Designing a minibinder for a DUF371 domain-containing protein

The target is a DUF371 domain-containing protein from Euryarchaeota, and the sequence used may be a single domain of it. Its binding site is made mostly of loops, with a few strand residues, and mixes charged and aromatic side chains.

Target sequence: MDEVIHATGHEHVTATHESTLELTSDDFLTPAGDCIVGIEADRVPADFDPAFVEACQDATAEITATLSTADQEARITGRGHPGLSFENDRSLVIRTSEYVDDRTVMIDADAAAADLDRELVDALAAGASVTMRLTVE

The binder, a 71-residue minibinder, meets this site with two helices.

Starting binder sequence: HNHSESESREEKLKKQMRHLIKQLQRKIEQFKEAKKKGDKDAEEILDDIERTLYRIEFLIQMLIEIEKENQ

The two are predicted to dock like this:
């Protein structure tokens, strides 16, 4: 099962946050938003299919995020959790920790924004379109 | 008149700011509870609070710029 989110890079994308990675439906990005890798996301957790959400609400579920631009791709793997609510209507966050809030779509992730290849980050900083595919097994 | 422009840029920014303020209030409560319990996530909640404040500050600056342009 998967969910696909389309977003856009922005000149302020730096991807330097060491514990999170975020997509937001906001149409702005400040230099302080060092976890945000895409803005104007067309879908957010509250939009996800109930079957996908239920599959993620399991501590043994494996969740993979695949971030793609035209020429670059990154994969981040973590796990689900019964406490993932998928109720947030503005943004989603991948976390390397076990912290769960209403934006969290994956915990115990093996990478965060700072771990992305800089070529991918440079494309996002140039305003490239980005797609995130979330897959749950 | 333009039917495709139903919400002004200023109104969008105000809505975003109200949403962020509500998020901030909830995160402050989460932080207080995490500190009380000695929860290992307290520092991450505090980091989220700080980032939310920076987003709010940026929206305030954008509203100030819009008001300057309207004078």
């Amino acid at each position: 099962m998967d969910e696909v989110i389309h977003a856009t890079g922005h000149e302020h994308v730096t991807a330097t946050h060491e514990s999170t990675l975020e997509l937001t439906s906001d149409d702005f990005l400040t230099p302080a938003g060092d976890c945000i890798v895409g803005i104007e996301a067309d879908r957010v957790p509250a939009d996800f299919d109930p079957a996908f959400v239920e599959a993620c609400q399991d501590a043994t579920a494996e969740i993979t995020a695949t971030l793609s631009t035209a020429d670059q791709e990154a994969r981040i793997t973590g796990r689900g959790h019964p406490g993932l609510s998928f109720e947030n209507d503005r943004s989603l966050v991948i976390r390397t920790s076990e912290y769960v809030d209403d934006r969290t779509v994956m915990i115990d992730a093996d990478a965060a924004a700072a771990d992305l290849d800089r070529e991918l980050v440079d494309a996002l900083a140039a305003g490239a379109s980005v797609t995130m595919r979330l897959t749950v097994e | 008149h333009n039917h495709s422009e139903s919400e002004s840029r200023e109104e969008k920014l105000k809505k975003q700011m109200r949403h962020l303020i509500k998020q901030l209030q909830r995160k402050i409560e989460q932080f207080k509870e995490a500190k009380k319990k000695g929860d290992k996530d307290a520092e991450e909640i505090l980091d989220d609070i700080e980032r939310t404040l920076y987003r709010i500050e940026f929206l305030i600056q954008m509203l100030i710029e819009i008001e300057k342009e309207n004078q």

All structures and binding outcomes here are computed predictions, with no experiment behind them. Each round makes one swap in the binder and compares the result with the running best.

What does E44V do in helix 2, where the glutamate forms a salt bridge with target R95, hydrogen-bonds to S97 and rests against Y99? The swap is predicted to improve binding and is carried forward. Valine gives up the polar bonds but lies against target S97 and Y99, and binder D48 now touches Y99 too. A compact nonpolar group probably suits the edge of this ring better than a charge.

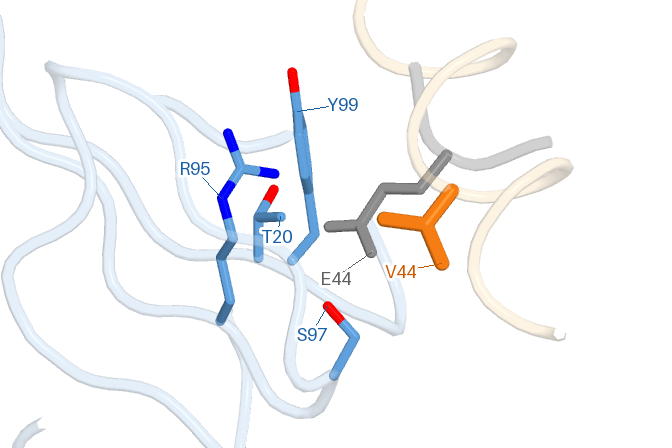
E44V with target R95, S97 and Y99; in the close-ups, the old side chain is gray, the new one orange and the target's residues blue. The close-ups each come from a single predicted structure, whose polar contacts are dashed; the discussion ignores those that don't recur across predictions.

How does R51Y fare, given that this helix 2 arginine hydrogen-bonds to target H17, leans on it and pairs with D34? It is predicted to impair binding, so arginine stays. Tyrosine finds a hydrogen bond to target E22 and touches C35, but loses H17 and D34. A neutral ring apparently cannot replace a flexible cation beside the aspartate.

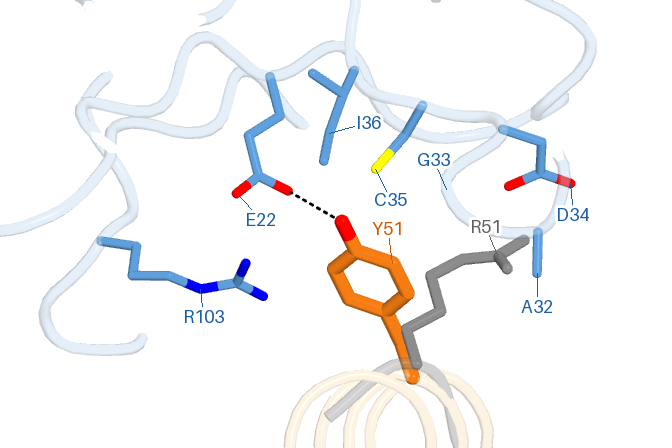
R51Y with target E22, D34 and C35.

What about H19Y in helix 1, where the histidine in the running best only grazes target N88 and R90? This swap is predicted to boost binding and is kept. Tyrosine hydrogen-bonds to target N88 and lies against R90. Its longer reach likely lets the hydroxyl find a partner while the ring supports the arginine.

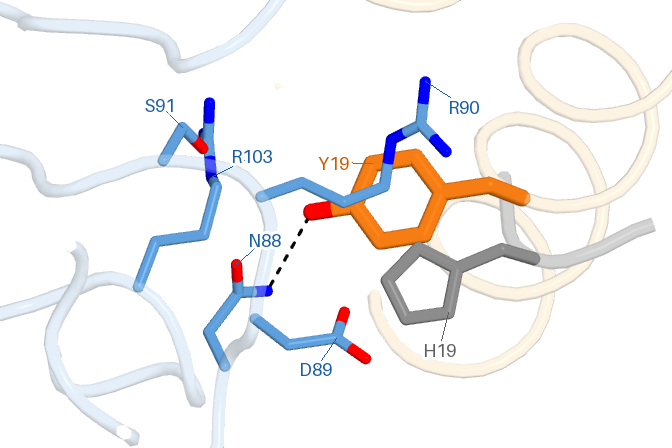
H19Y with target N88 and R90.

Does D48E matter, when this helix 2 aspartate forms salt bridges with target R95 and R103, touches Y99 and sits near the similarly charged D101? Predicted binding is essentially unchanged, and aspartate is retained. Glutamate keeps the same partners, suggesting there is room for an extra methylene group on an acidic side chain here.

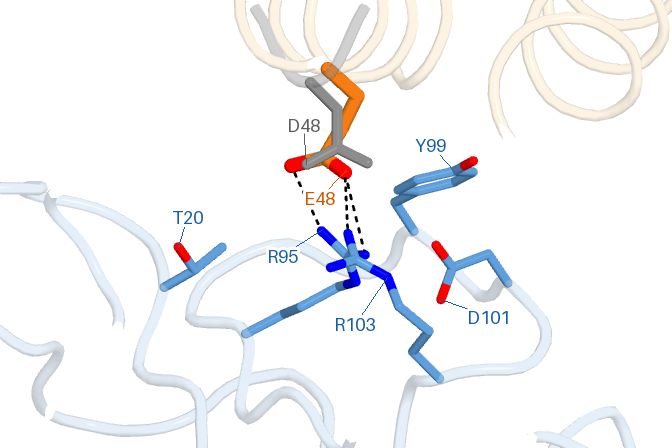
D48E with target R95, Y99, D101 and R103.

What follows from Q16E, at a helix 1 glutamine that hydrogen-bonds to target D26 and contacts F28 and R90? The change is predicted to diminish binding and is dropped. Glutamate still touches target F28 and gains a salt bridge with R90, but it puts a negative charge beside D26. Trading a hydrogen bond for repulsion probably costs more than the new pairing returns.

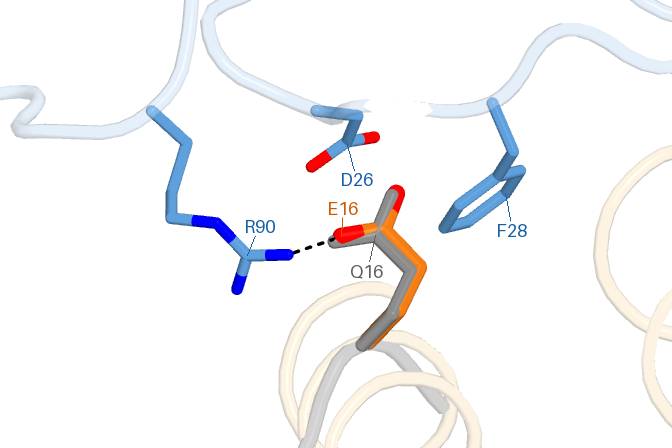
Q16E with target D26, F28 and R90.

What happens with L20Y, at a helix 1 leucine that has no lasting contact with the target? It is predicted to improve binding, and Y20 joins V44 and Y19 in the running best. The tyrosine rests against target D26 and hydrogen-bonds to it, while binder Y54 and F58 pick up contacts with target A32 and F28, respectively. A longer side chain with a donor at its tip seems to bridge a gap that leucine leaves open.

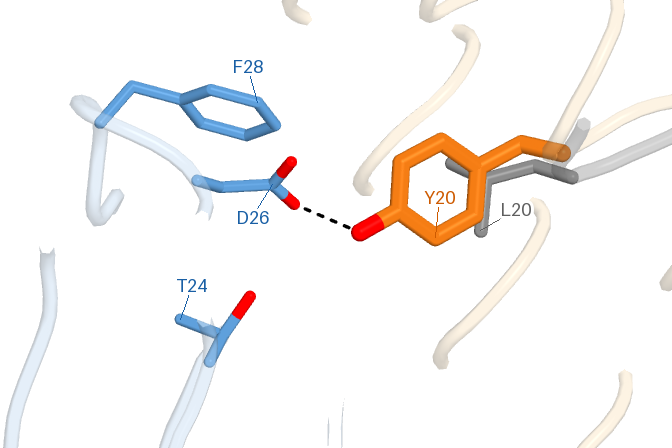
L20Y with target T24, D26 and F28.

How does F58Y turn out in helix 2, where the phenylalanine lies against target F28 and T30? The prediction is about level, so phenylalanine remains. Tyrosine touches the same residues and its hydroxyl makes no new bond, which suggests that the shared ring does the work.

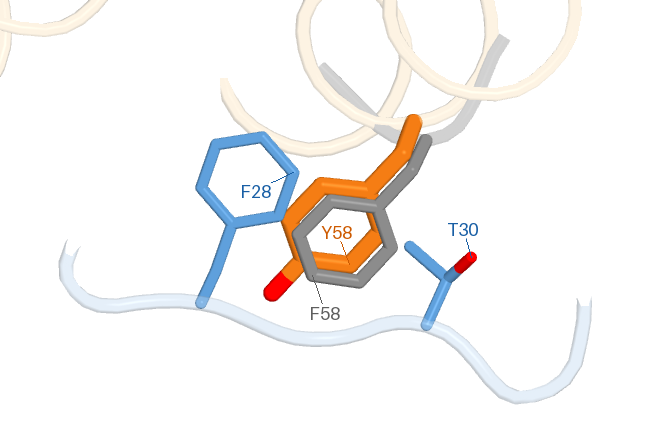
F58Y with target F28 and T30.

What is the effect of R26H, which replaces a helix 1 arginine paired with target D102? Predicted binding hardly moves, and the swap is not adopted. Histidine has no persistent contact with the target, so the salt bridge seems dispensable. Charge pairs exposed to water often contribute little, and this may be one.

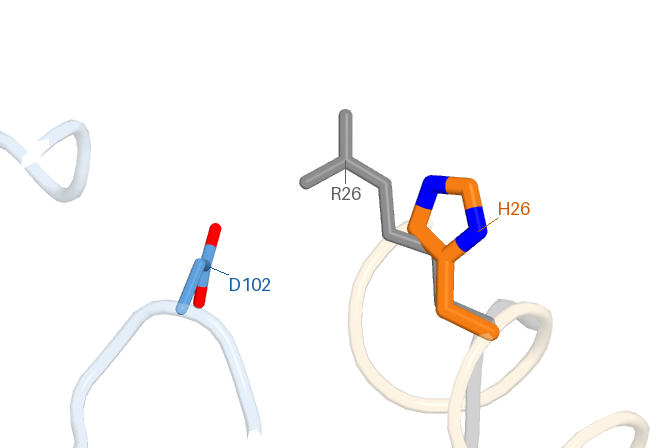
R26H with target D102.

And K22R, at a helix 1 lysine that does not engage the target? Binding is predicted to stay much the same, and lysine is left in place. Arginine finds no regular partner either, as might be expected when one cation replaces another away from the contact surface.

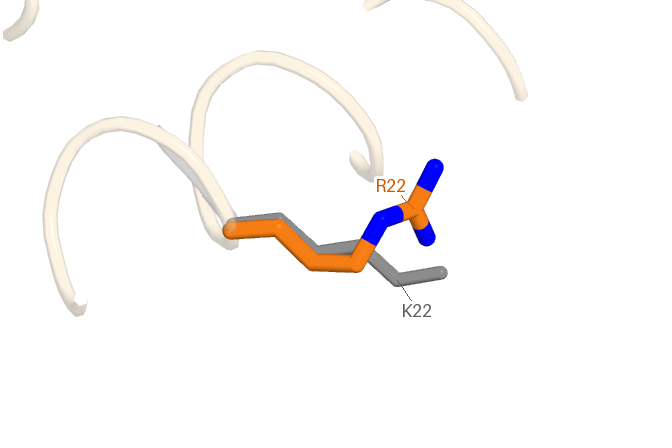
K22R, with no target residue near enough to be drawn.

What does Y19F do to the binder tyrosine that hydrogen-bonds to target N88 and lies against R90? It is predicted to impair binding, so tyrosine is retained. Phenylalanine still meets target R90 but cannot bond to N88, and binder Q23 loses its hydrogen bond to target D102. Since only the hydroxyl has been removed, that group appears to be part of tyrosine's advantage.

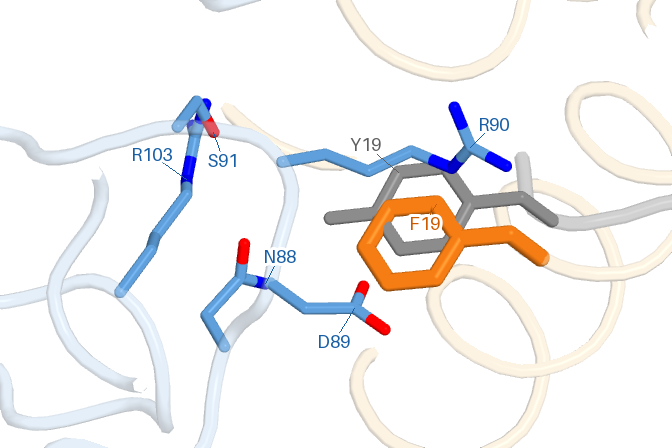
Y19F with target N88 and R90.

How does Y19M compare with that same tyrosine and its contacts with target N88 and R90? Methionine is predicted to diminish binding sharply and is set aside. It touches target R90 without bonding to N88, and the links from binder K12 to target D27 and binder Q23 to target D102 disappear. Because the drop exceeds phenylalanine's, a broad, rigid ring probably matters as well as the hydroxyl.

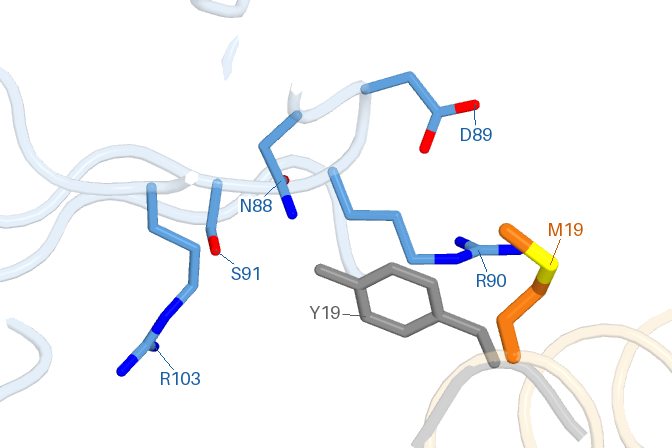
Y19M with target N88 and R90.

What comes of D48W, at the binder aspartate that pairs with target R95 and R103 and touches Y99? The swap is predicted to impair binding severely and is discarded. Tryptophan rests against target R103, but the salt bridges and the Y99 contact are gone, as is the bond from binder Q23 to target D102. The lost charge is a likely cause, though bulk could also contribute.

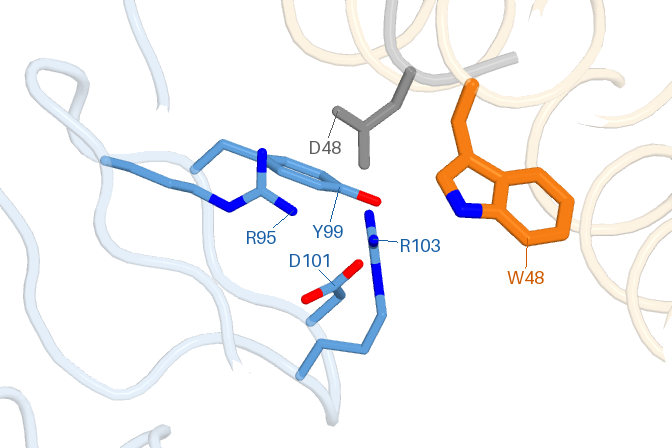
D48W with target R95, Y99, D101 and R103.

What if D48Q replaces that aspartate, with its ties to target R95, R103 and Y99? This too is predicted to diminish binding greatly, and D48 stays. Glutamine is left with a hydrogen bond to target R103. It is nearly the size of the tolerated glutamate, so the comparison points to negative charge as the requirement beside these arginines.

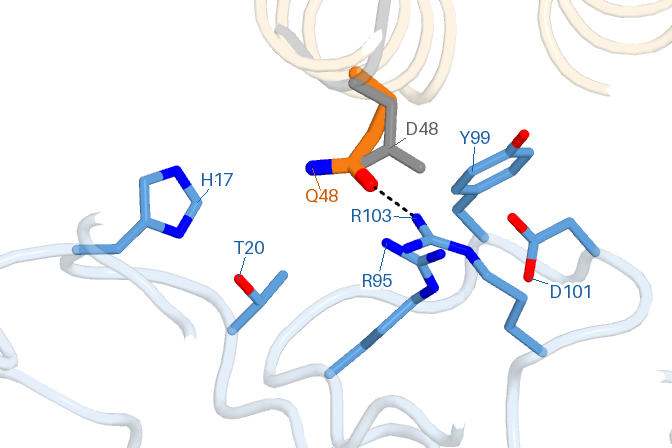
D48Q with target R95, Y99, D101 and R103.

How does Q23K play out in helix 1, where the glutamine hydrogen-bonds to target D102? Lysine is predicted to impair binding markedly and is not kept. It loses that bond and brings a positive charge near target R103. Binder K27 gains a hydrogen bond to target Y99, but binder R26 parts from D102, and binder Q30 and D41 each lose an interaction with Y99. Repulsion from the arginine may unsettle the fit along this loop.

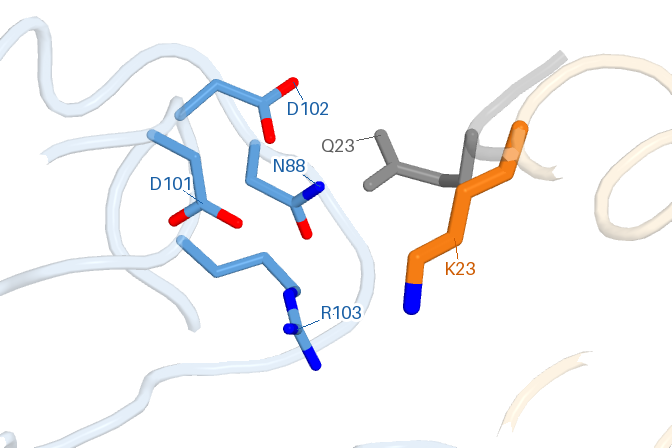
Q23K with target D102 and R103.

What does Q30V bring to a helix 1 position where glutamine both hydrogen-bonds to target Y99 and lies against it? The swap is predicted to diminish binding, so glutamine remains. Valine only brushes Y99, and the bonds from binder Q23 to target D102 and binder K27 to target D101 are lost. It is probably too short for this side of the ring, and its side chain cannot hydrogen-bond.

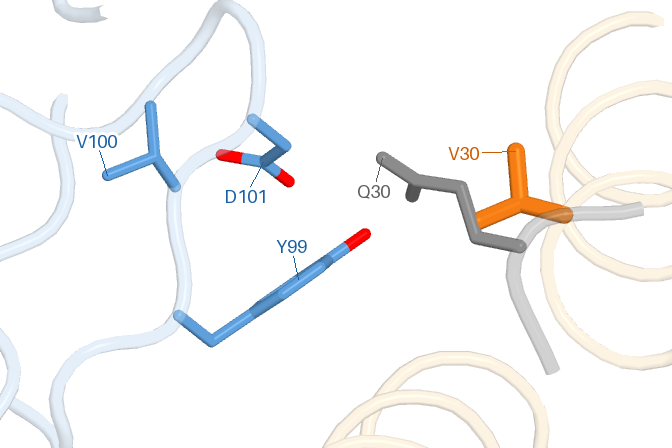
Q30V with target Y99, V100 and D101.

Where does I45T lead, given that this helix 2 isoleucine sits against target Y99? It is predicted to impair binding substantially and is left out. Threonine scarcely reaches the ring. Binder D41 also loses its hydrogen bond to the Y99 backbone, binder D48 its contact with Y99, and binder V44 its contact with target S97. The larger, nonpolar isoleucine likely seats the tyrosine and holds these neighbors in position.

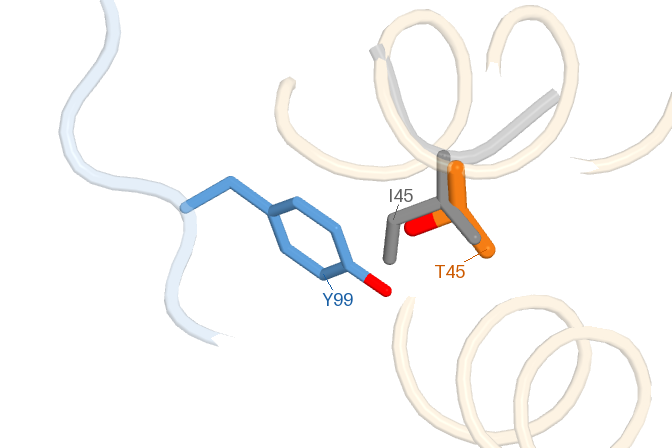
I45T with target Y99.

The best design overall carries E44V, H19Y and L20Y. It is predicted to bind far better than the starting design, and its interface is modelled with confidence.

Final binder sequence: HNHSESESREEKLKKQMRYYIKQLQRKIEQFKEAKKKGDKDAEVILDDIERTLYRIEFLIQMLIEIEKENQ

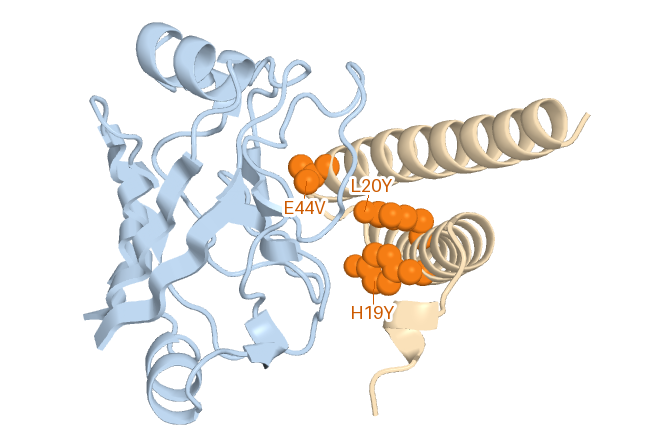
The final complex, with the target in pale blue, the binder in pale orange and the side chains that differ from the start as orange spheres.

For this target, the predictions favor a close fit around its Y99, with nonpolar V44 and I45 on the binder and a glutamine at position 30 that can reach the ring and hydrogen-bond. Binder position 48 calls for aspartate or glutamate facing target R95 and R103, and position 51 favors arginine over tyrosine beside target H17 and D34. On helix 1, the predictions favor tyrosine at 19 for target N88 and R90, tyrosine at 20 for target D26, and neutral glutamines at 16 and 23. Either phenylalanine or tyrosine serves at binder position 58 against target F28 and T30, while positions 22 and 26 tolerate the swaps tried.

The changes to avoid, by these predictions, are neutralizing binder position 48, shortening the side chains at 30 or 45, and taking the hydroxyl or ring from 19. Added charge is also disfavored where it meets its own kind, as with an acid at binder position 16 beside target D26 or a lysine at 23 beside target R103.